The target was a colicin immunity protein from the Rhizobium/Agrobacterium group, possibly a single domain of it. The site was a mostly helical surface comprising target residues R34, T37 to G40, D72 to Q78, F81, H82, T85, R88, E89 and F104. Every structure and effect described here was computed, and none was measured.

Target sequence: MSIYGHWEVHVDAEDFFRMKRISITPDAAVEVCRLATERGLLISRIEGGLGDARGFESRLDCIWDGDDPPVDCHRMHQNNFHAATYVREKAGSHNAFVILAVPFDRTG

The starting design was an 85-residue minibinder: MKRKYKQILLVIFENEKGETVWVKDTFIYDEKKDEWEVLDVESNDKELAKKLFELIKKDPNGQHPLPEGYKFKGAYLLEEIIIEN

Co-folded model of the target and the binder:
Amino acid sequence: MSIYGHWEVHVDAEDFFRMKRISITPDAAVEVCRLATERGLLISRIEGGLGDARGFESRLDCIWDGDDPPVDCHRMHQNNFHAATYVREKAGSHNAFVILAVPFDRTG
Amino acid sequence: MKRKYKQILLVIFENEKGETVWVKDTFIYDEKKDEWEVLDVESNDKELAKKLFELIKKDPNGQHPLPEGYKFKGAYLLEEIIIEN
């Protein structure tokens, strides 16, 4: 018996904050970047790619690296705004994104 | 498309005494030039607002730490408008 897993591309930004290691739609990814600032999170990496009900394939032409913590709130906002801009620029050729976000003031 | 944005960001802190301190920043970001400009800083701590405004105006891309002992409580993007030139 073969078992096929389906990787859901989540349309809700809130699923990102509740769940870890999910792929999300471009619109949800932009919202995650905006909500990250509100929650004190620094977007540290974005990987975009192609996803459907069968899974997510990250693409090498859609990798973005942000600032490293700790940063101040002004810098967190700037970083996360740039992250959202990157997602919007890549949304035309990539339909799913995976995002890493960390506390802006984390040391170590 | 490179855009110009106006943004208002409200950040909430708690000082060492447990009192709420809020800071409201108004920015312009010019995507063409990759330049940030602060237009205004408001706060319920007027001395803090004055200091932050001058520091951010002098170095918009630098880090501007708050006084020792302040704790982040939240942030809210109150406004984001695409400005056409």
């Amino acid at each position: 018996m073969s078992i096929y897993g389906h990787w859901e591309v989540h349309v809700d930004a809130e699923d990102f904050f509740r769940m870890k290691r999910i792929s999300i739609t471009p619109d949800a990814a932009v919202e995650v970047c905006r909500l990250a600032t509100e929650r004190g999170l620094l977007i540290s990496r974005i990987e975009g790619g192609l996803g459907d009900a069968r899974g997510f394939e990250s693409r090498l032409d859609c990798i973005w690296d942000g600032d490293d913590p700790p940063v101040d709130c002004h810098r967190m906002h700037q970083n996360n705004f740039h992250a959202a801009t990157y997602v919007r620029e890549k949304a035309g050729s990539h339909n799913a994104f995976v995002i890493l976000a960390v506390p802006f003031d984390r040391t170590g | 498309m490179k855009r110009k944005y106006k943004q208002i960001l409200l950040v909430i802190f708690e000082n060492e005494k447990g009192e709420t301190v809020w800071v409201k920043d108004t920015f312009i970001y010019d995507e063409k030039k990759d330049e940030w400009e602060v237009l205004d800083v408001e706060s319920n701590d007027k001395e803090l607002a004055k200091k932050l405004f001058e520091l951010i105006k002098k170095d918009p891309n630098g880090q501007h730490p708050l006084p020792e002992g302040y704790k982040f409580k939240g942030a809210y993007l109150l406004e984001e408008i695409i400005i056409e030139n």

All mutations were in the binder, and each candidate was built on the incumbent, the best design up to that point.

## Candidate 1

The predicted binding outcome for F72L, relative to the starting design, was a large loss. In strand 4, F72 had packed against target R39, G40, C73, M76 and F104. Leucine left no reliable pose, suggesting that this patch needed the broad aromatic ring.

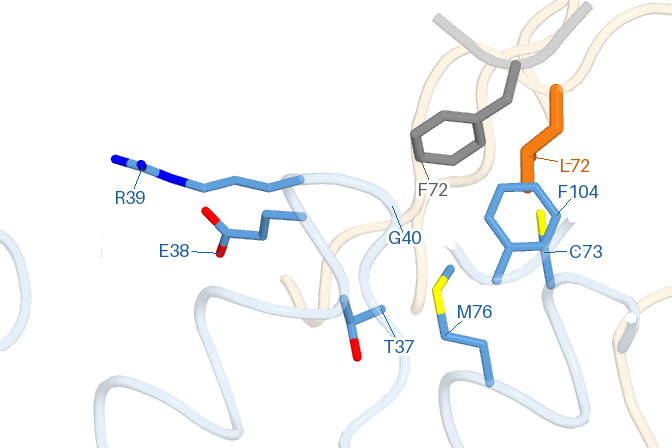
F72L overlaid near target G40, C73, M76 and F104, with the old side chain gray, the new one orange and target residues blue. Only one of the repeated predictions is pictured each time, with dashes for its possible hydrogen bonds; the description keeps to bonds found in a majority of the models.

## Candidate 2

With Q63N, predicted binding improved, and the mutation was kept. Both amides at this loop position touched target V71 and hydrogen-bonded to the backbone of target D72, so the contacts did not explain the gain.

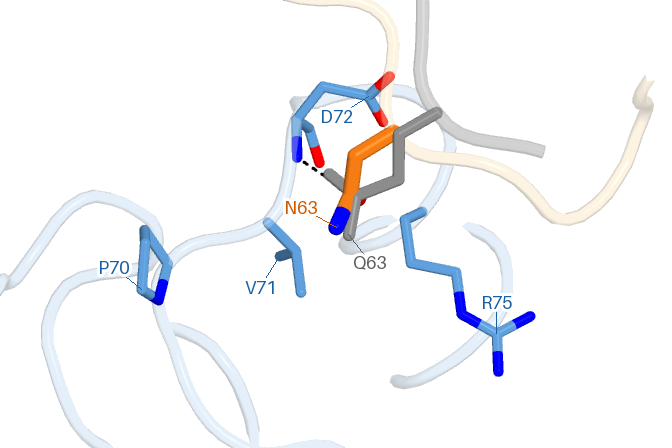
Q63N near target V71 and D72.

## Candidate 3

The verdict on K2R+D34F was improved predicted binding, and both were carried forward. Loop residue K2 had no consistent partner, whereas arginine formed a salt bridge with target E89. In strand 3, D34 had only grazed target H82, while phenylalanine lay against it and target T85.

Binder E31 also gained a hydrogen bond to target T85 and a salt bridge with target R88, although binder Y5, Y29 and W36 lost contacts. Charge pairing and added ring surface may both have helped.

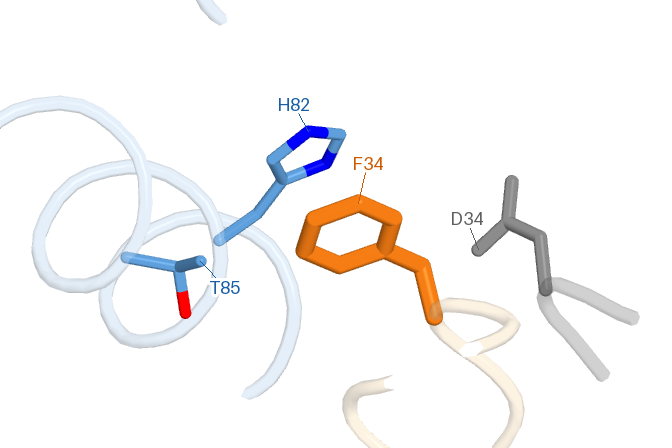
D34F near target H82 and T85.

## Candidate 4

The modelled affinity of R2T+E80Y came out far behind the incumbent. T2 lost the salt bridge with target E89. In strand 4, Y80 still touched target F81 but gave up glutamate's salt bridge with target R34. Binder E31 also let go of target T85 and R88. The missing charge pairs were a likely cause, though neither mutation was tested alone.

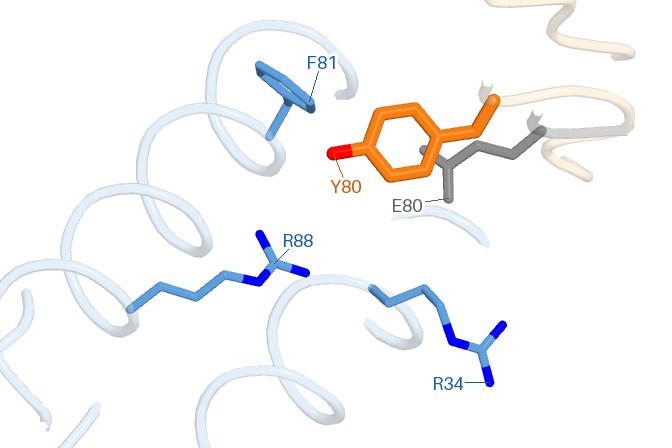
E80Y near target R34 and F81.

## Candidate 5

The predicted outcome for F27W+N63R was a gain, making this the incumbent. In strand 2, tryptophan kept phenylalanine's contact with target H74 but not with target H77. R63 only brushed target P70 and D72, losing asparagine's hydrogen bond. Meanwhile, binder D25 and H64 both gained hydrogen bonds to target H74, so the benefit may have been indirect.

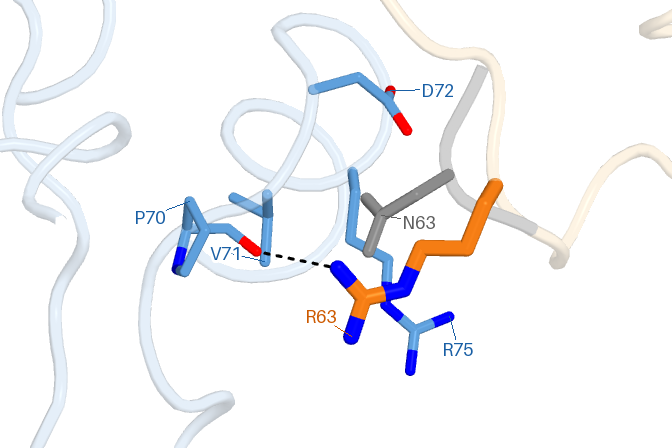
N63R near target P70, V71 and D72.

## Candidate 6

With Y29A+P65Y, predicted binding worsened sharply, and no dependable pose emerged. Y29 in strand 2 had rested against target F81 and H82 and hydrogen-bonded to target T85, which alanine had neither the ring nor the hydroxyl to do. Loop residue P65 had scarcely reached target D72, but its replacement may have contributed too.

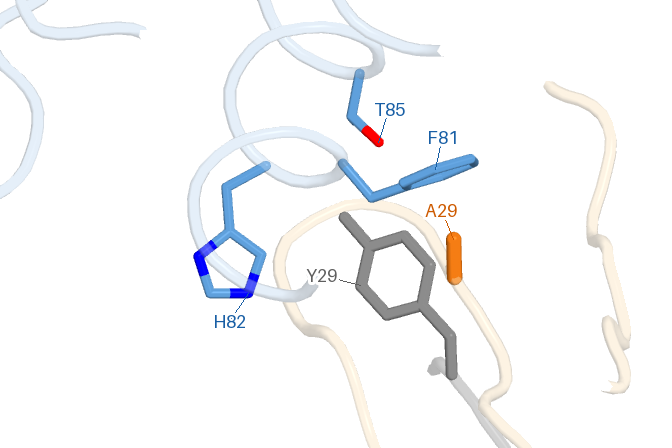
Y29A overlaid near target F81, H82 and T85.

## Candidate 7

The verdict on L66V was greatly reduced predicted binding. Neither residue at this loop position contacted the target consistently. Binder H64 lost its hydrogen bond to target H74, however, and binder Y5 replaced L77 against target F81. The shorter, branched valine perhaps supported the loop less well.

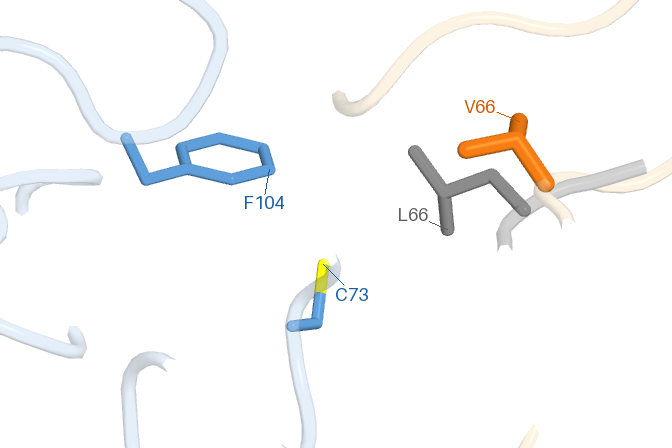
L66V with target C73 and F104.

## Candidate 8

The computed affinity of V11L+A75E fell far behind the incumbent. V11 in strand 1 had packed on target C73, and A75 in strand 4 on target T37. The binder took a different pose, with L11 lacking a steady partner and E75 just reaching target K20 and R21. Either larger side chain may have crowded the original fit.

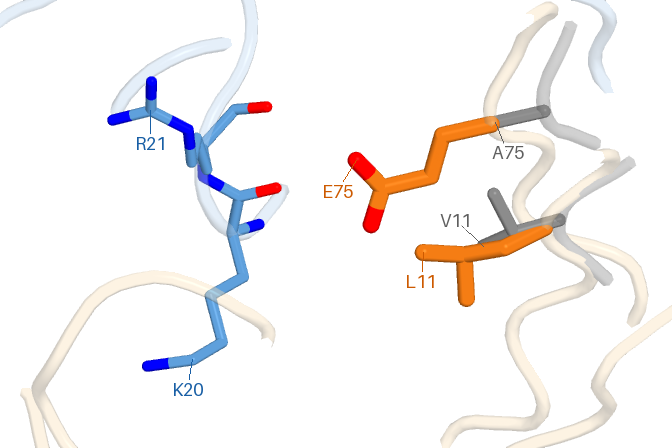
V11L+A75E overlaid near target K20 and R21.

## Candidate 9

The predicted outcome for P65I was a loss. Proline's faint contact with target D72 disappeared, as did the hydrogen bond from neighboring binder H64 to target H74. Proline restricts the backbone, so it probably mattered by shaping this loop.

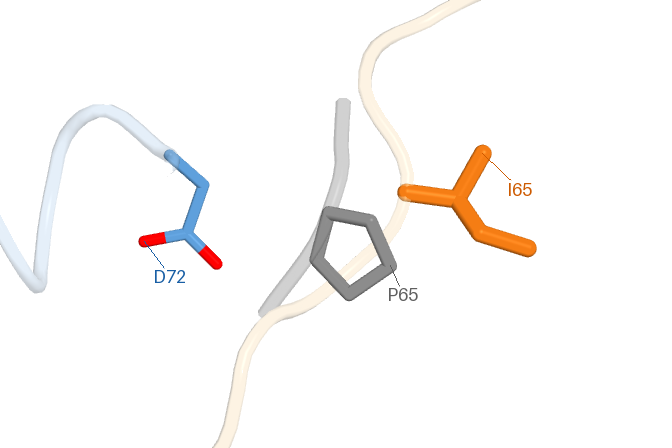
P65I near target D72.

## Candidate 10

With D25E, predicted binding worsened greatly. D25 in strand 2 had hydrogen-bonded to target H74, whereas glutamate only grazed target R21 in a different pose. Since the charge was unchanged, the extra methylene probably misplaced the carboxylate.

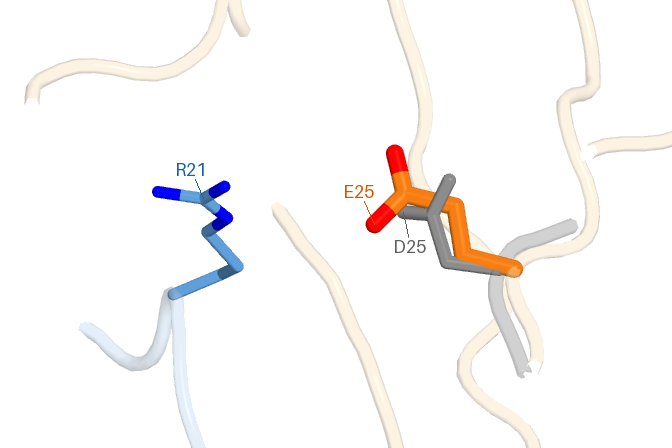
D25E overlaid near target R21.

## Candidate 11

The verdict on H64F was reduced predicted binding. Phenylalanine kept this loop position's backbone hydrogen bond to target D72 and still lay against target H74, but lacked the ring nitrogens to hydrogen-bond with it. Binder I56 also lost contact with that histidine. Packing alone seemed a poor substitute for the polar bond.

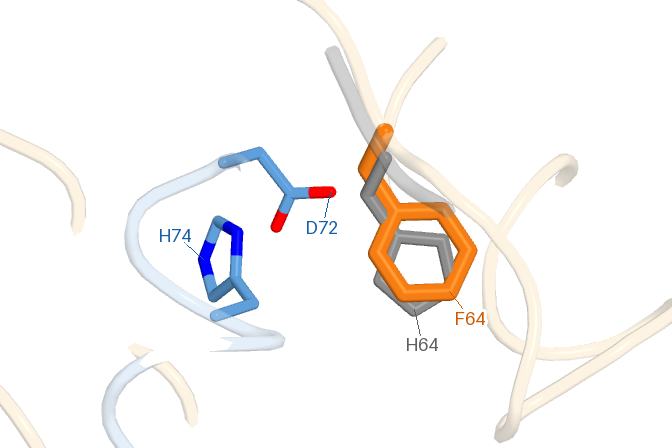
H64F near target D72 and H74.

## Candidate 12

The modelled affinity of L9D came out far behind the incumbent. L9 in strand 1 had packed against target H77, while aspartate formed a salt bridge with target R21 in another pose. Burying a charge at the original nonpolar contact was presumably too costly.

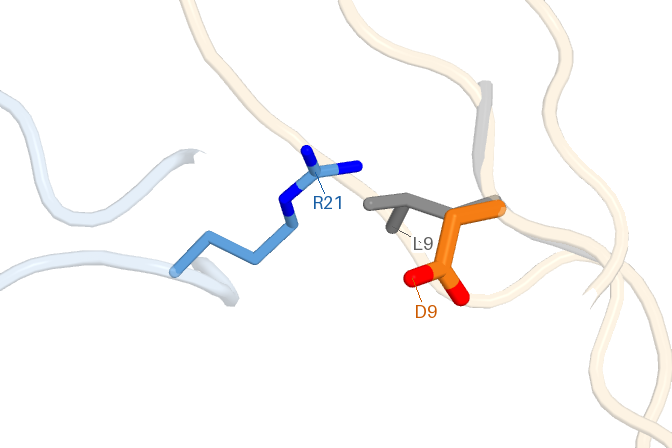
L9D overlaid near target R21.

## Candidate 13

The predicted outcome for E31V+L52I was a large loss, with no trustworthy pose. Valine could not reproduce loop residue E31's hydrogen bond to target T85 or its salt bridge with target R88. L52 in helix 1 had only skimmed target H74, which made E31V the likelier cause, although isoleucine could have disturbed the helix.

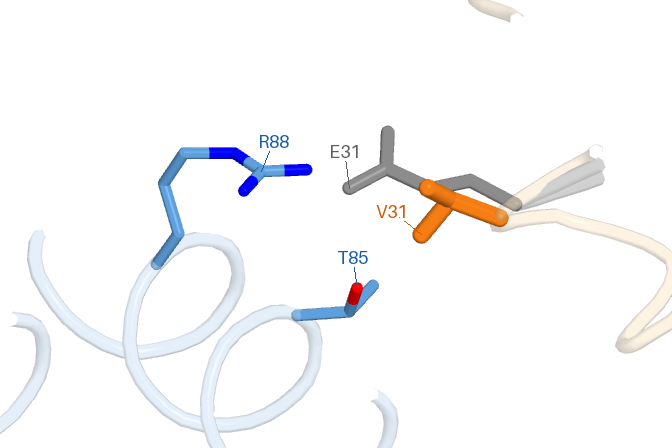
E31V overlaid near target T85 and R88.

## Candidate 14

With Y29N+P65L, predicted binding worsened sharply, and the pose was unresolved. Asparagine could hydrogen-bond but lacked tyrosine's reach and ring surface for target F81, H82 and T85. As in candidate 6, the loop proline was also removed, so the cost of losing Y29 could not be separated out.

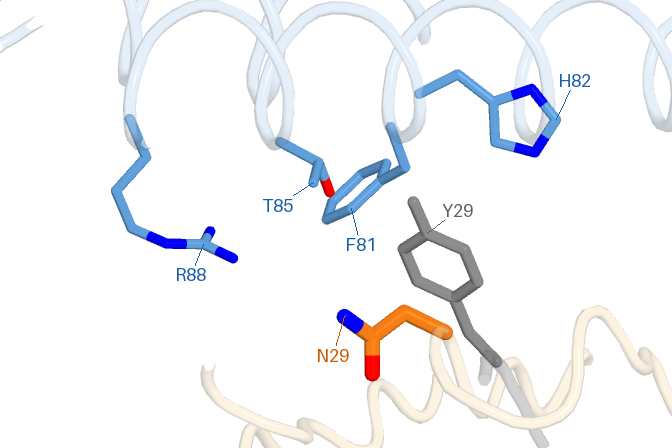
Y29N overlaid near target F81, H82 and T85.

## Candidate 15

The verdict on A75R was reduced predicted binding. Alanine's contact with target T37 gave way to a different pose, where arginine packed on target W7 and R21 and hydrogen-bonded to the backbone of target K20 and R21, close to the latter's positive charge. Candidates with either charge here had now changed pose, suggesting that the position had little room.

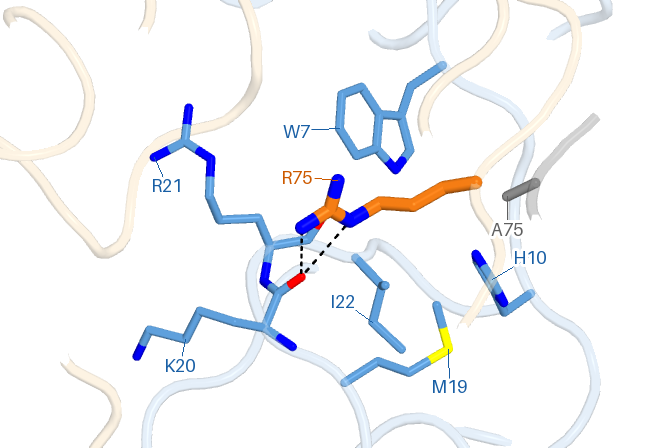
A75R overlaid near target W7, K20 and R21.

## Candidate 16

The computed affinity of Y5M+I56P fell far behind the incumbent. In strand 1, Y5's light touch on target R88 became a light touch on target F81. In helix 1, I56 had packed on target H74, but proline only brushed target P70. The pose shifted, costing binder R2, F13 and E31 contacts while W27 and F53 gained some. Proline may have distorted the helix.

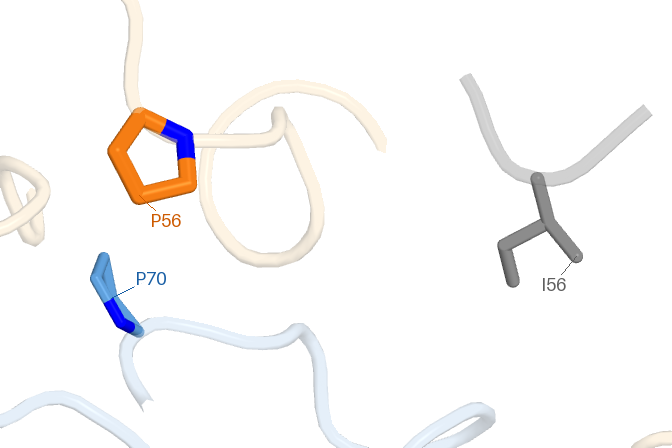
I56P overlaid near target P70.

## Candidate 17

The predicted outcome for F13V+N61H was a loss. In strand 1, valine no longer reached target C73 as phenylalanine had. Loop residue 61 lost its backbone hydrogen bond to target R75, and histidine only grazed that residue and target Q78. Contacts also rearranged around target F81, T85 and R88. The lost ring was one plausible cause.

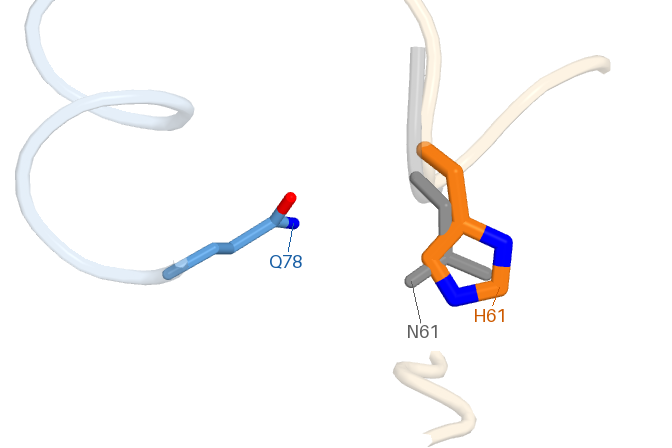
N61H near target Q78.

## Candidate 18

With N61A+Y76H, predicted binding improved, and both mutations were kept. A61 also lost the backbone hydrogen bond to target R75, so that bond appeared dispensable. In strand 4, H76 made less contact with target E38 than tyrosine had. Binder Y5 gained a hydrogen bond to target R88, but it had done so in candidate 17 too, leaving the gain largely unexplained.

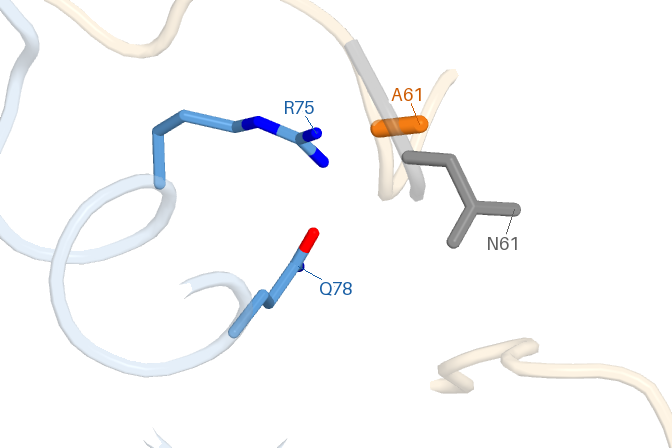
N61A near target R75 and Q78.

## The best design

Candidate 18 was best overall, with a confidently modelled interface and far better predicted binding than the start. It carried K2R+F27W+D34F+N61A+Q63R+Y76H.

Final sequence: MRRKYKQILLVIFENEKGETVWVKDTWIYDEKKFEWEVLDVESNDKELAKKLFELIKKDPAGRHPLPEGYKFKGAHLLEEIIIEN

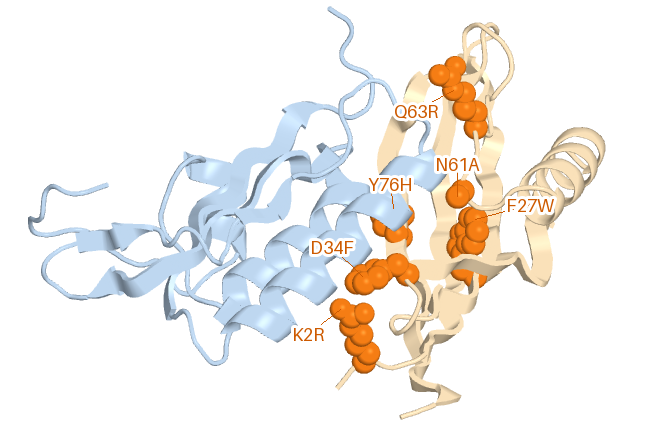
The final complex, with the target pale blue, the binder pale orange and side chains differing from the start shown as orange spheres.

## What the target wanted

The predictions favored nonpolar cover for the target's helical face, with binder F72 against target G40, C73, M76 and F104, and binder L9 against target H77. Binder V11 and F13 on target C73, and the aromatic Y29, F34 and W36 around target F81, H82 and T85, completed this surface, although none of these five was tested alone.

Target H74 was best served by closely fitted polar partners, aspartate at binder position 25 and histidine at 64, with W27 and I56 packed alongside. Binder P65 and L66 appeared to support the H64 loop. Complementary charges were also favored, on evidence from paired mutations: binder R2, E31 and E80 met target E89, R88 and R34, respectively.

The predictions argued against shrinking binder F72, lengthening D25, placing a charge at 9 or a large charged residue at 75, and altering residues 64 to 66. Binder positions 61 and 63 were more tolerant, and each gave up a hydrogen bond in a candidate predicted to bind better.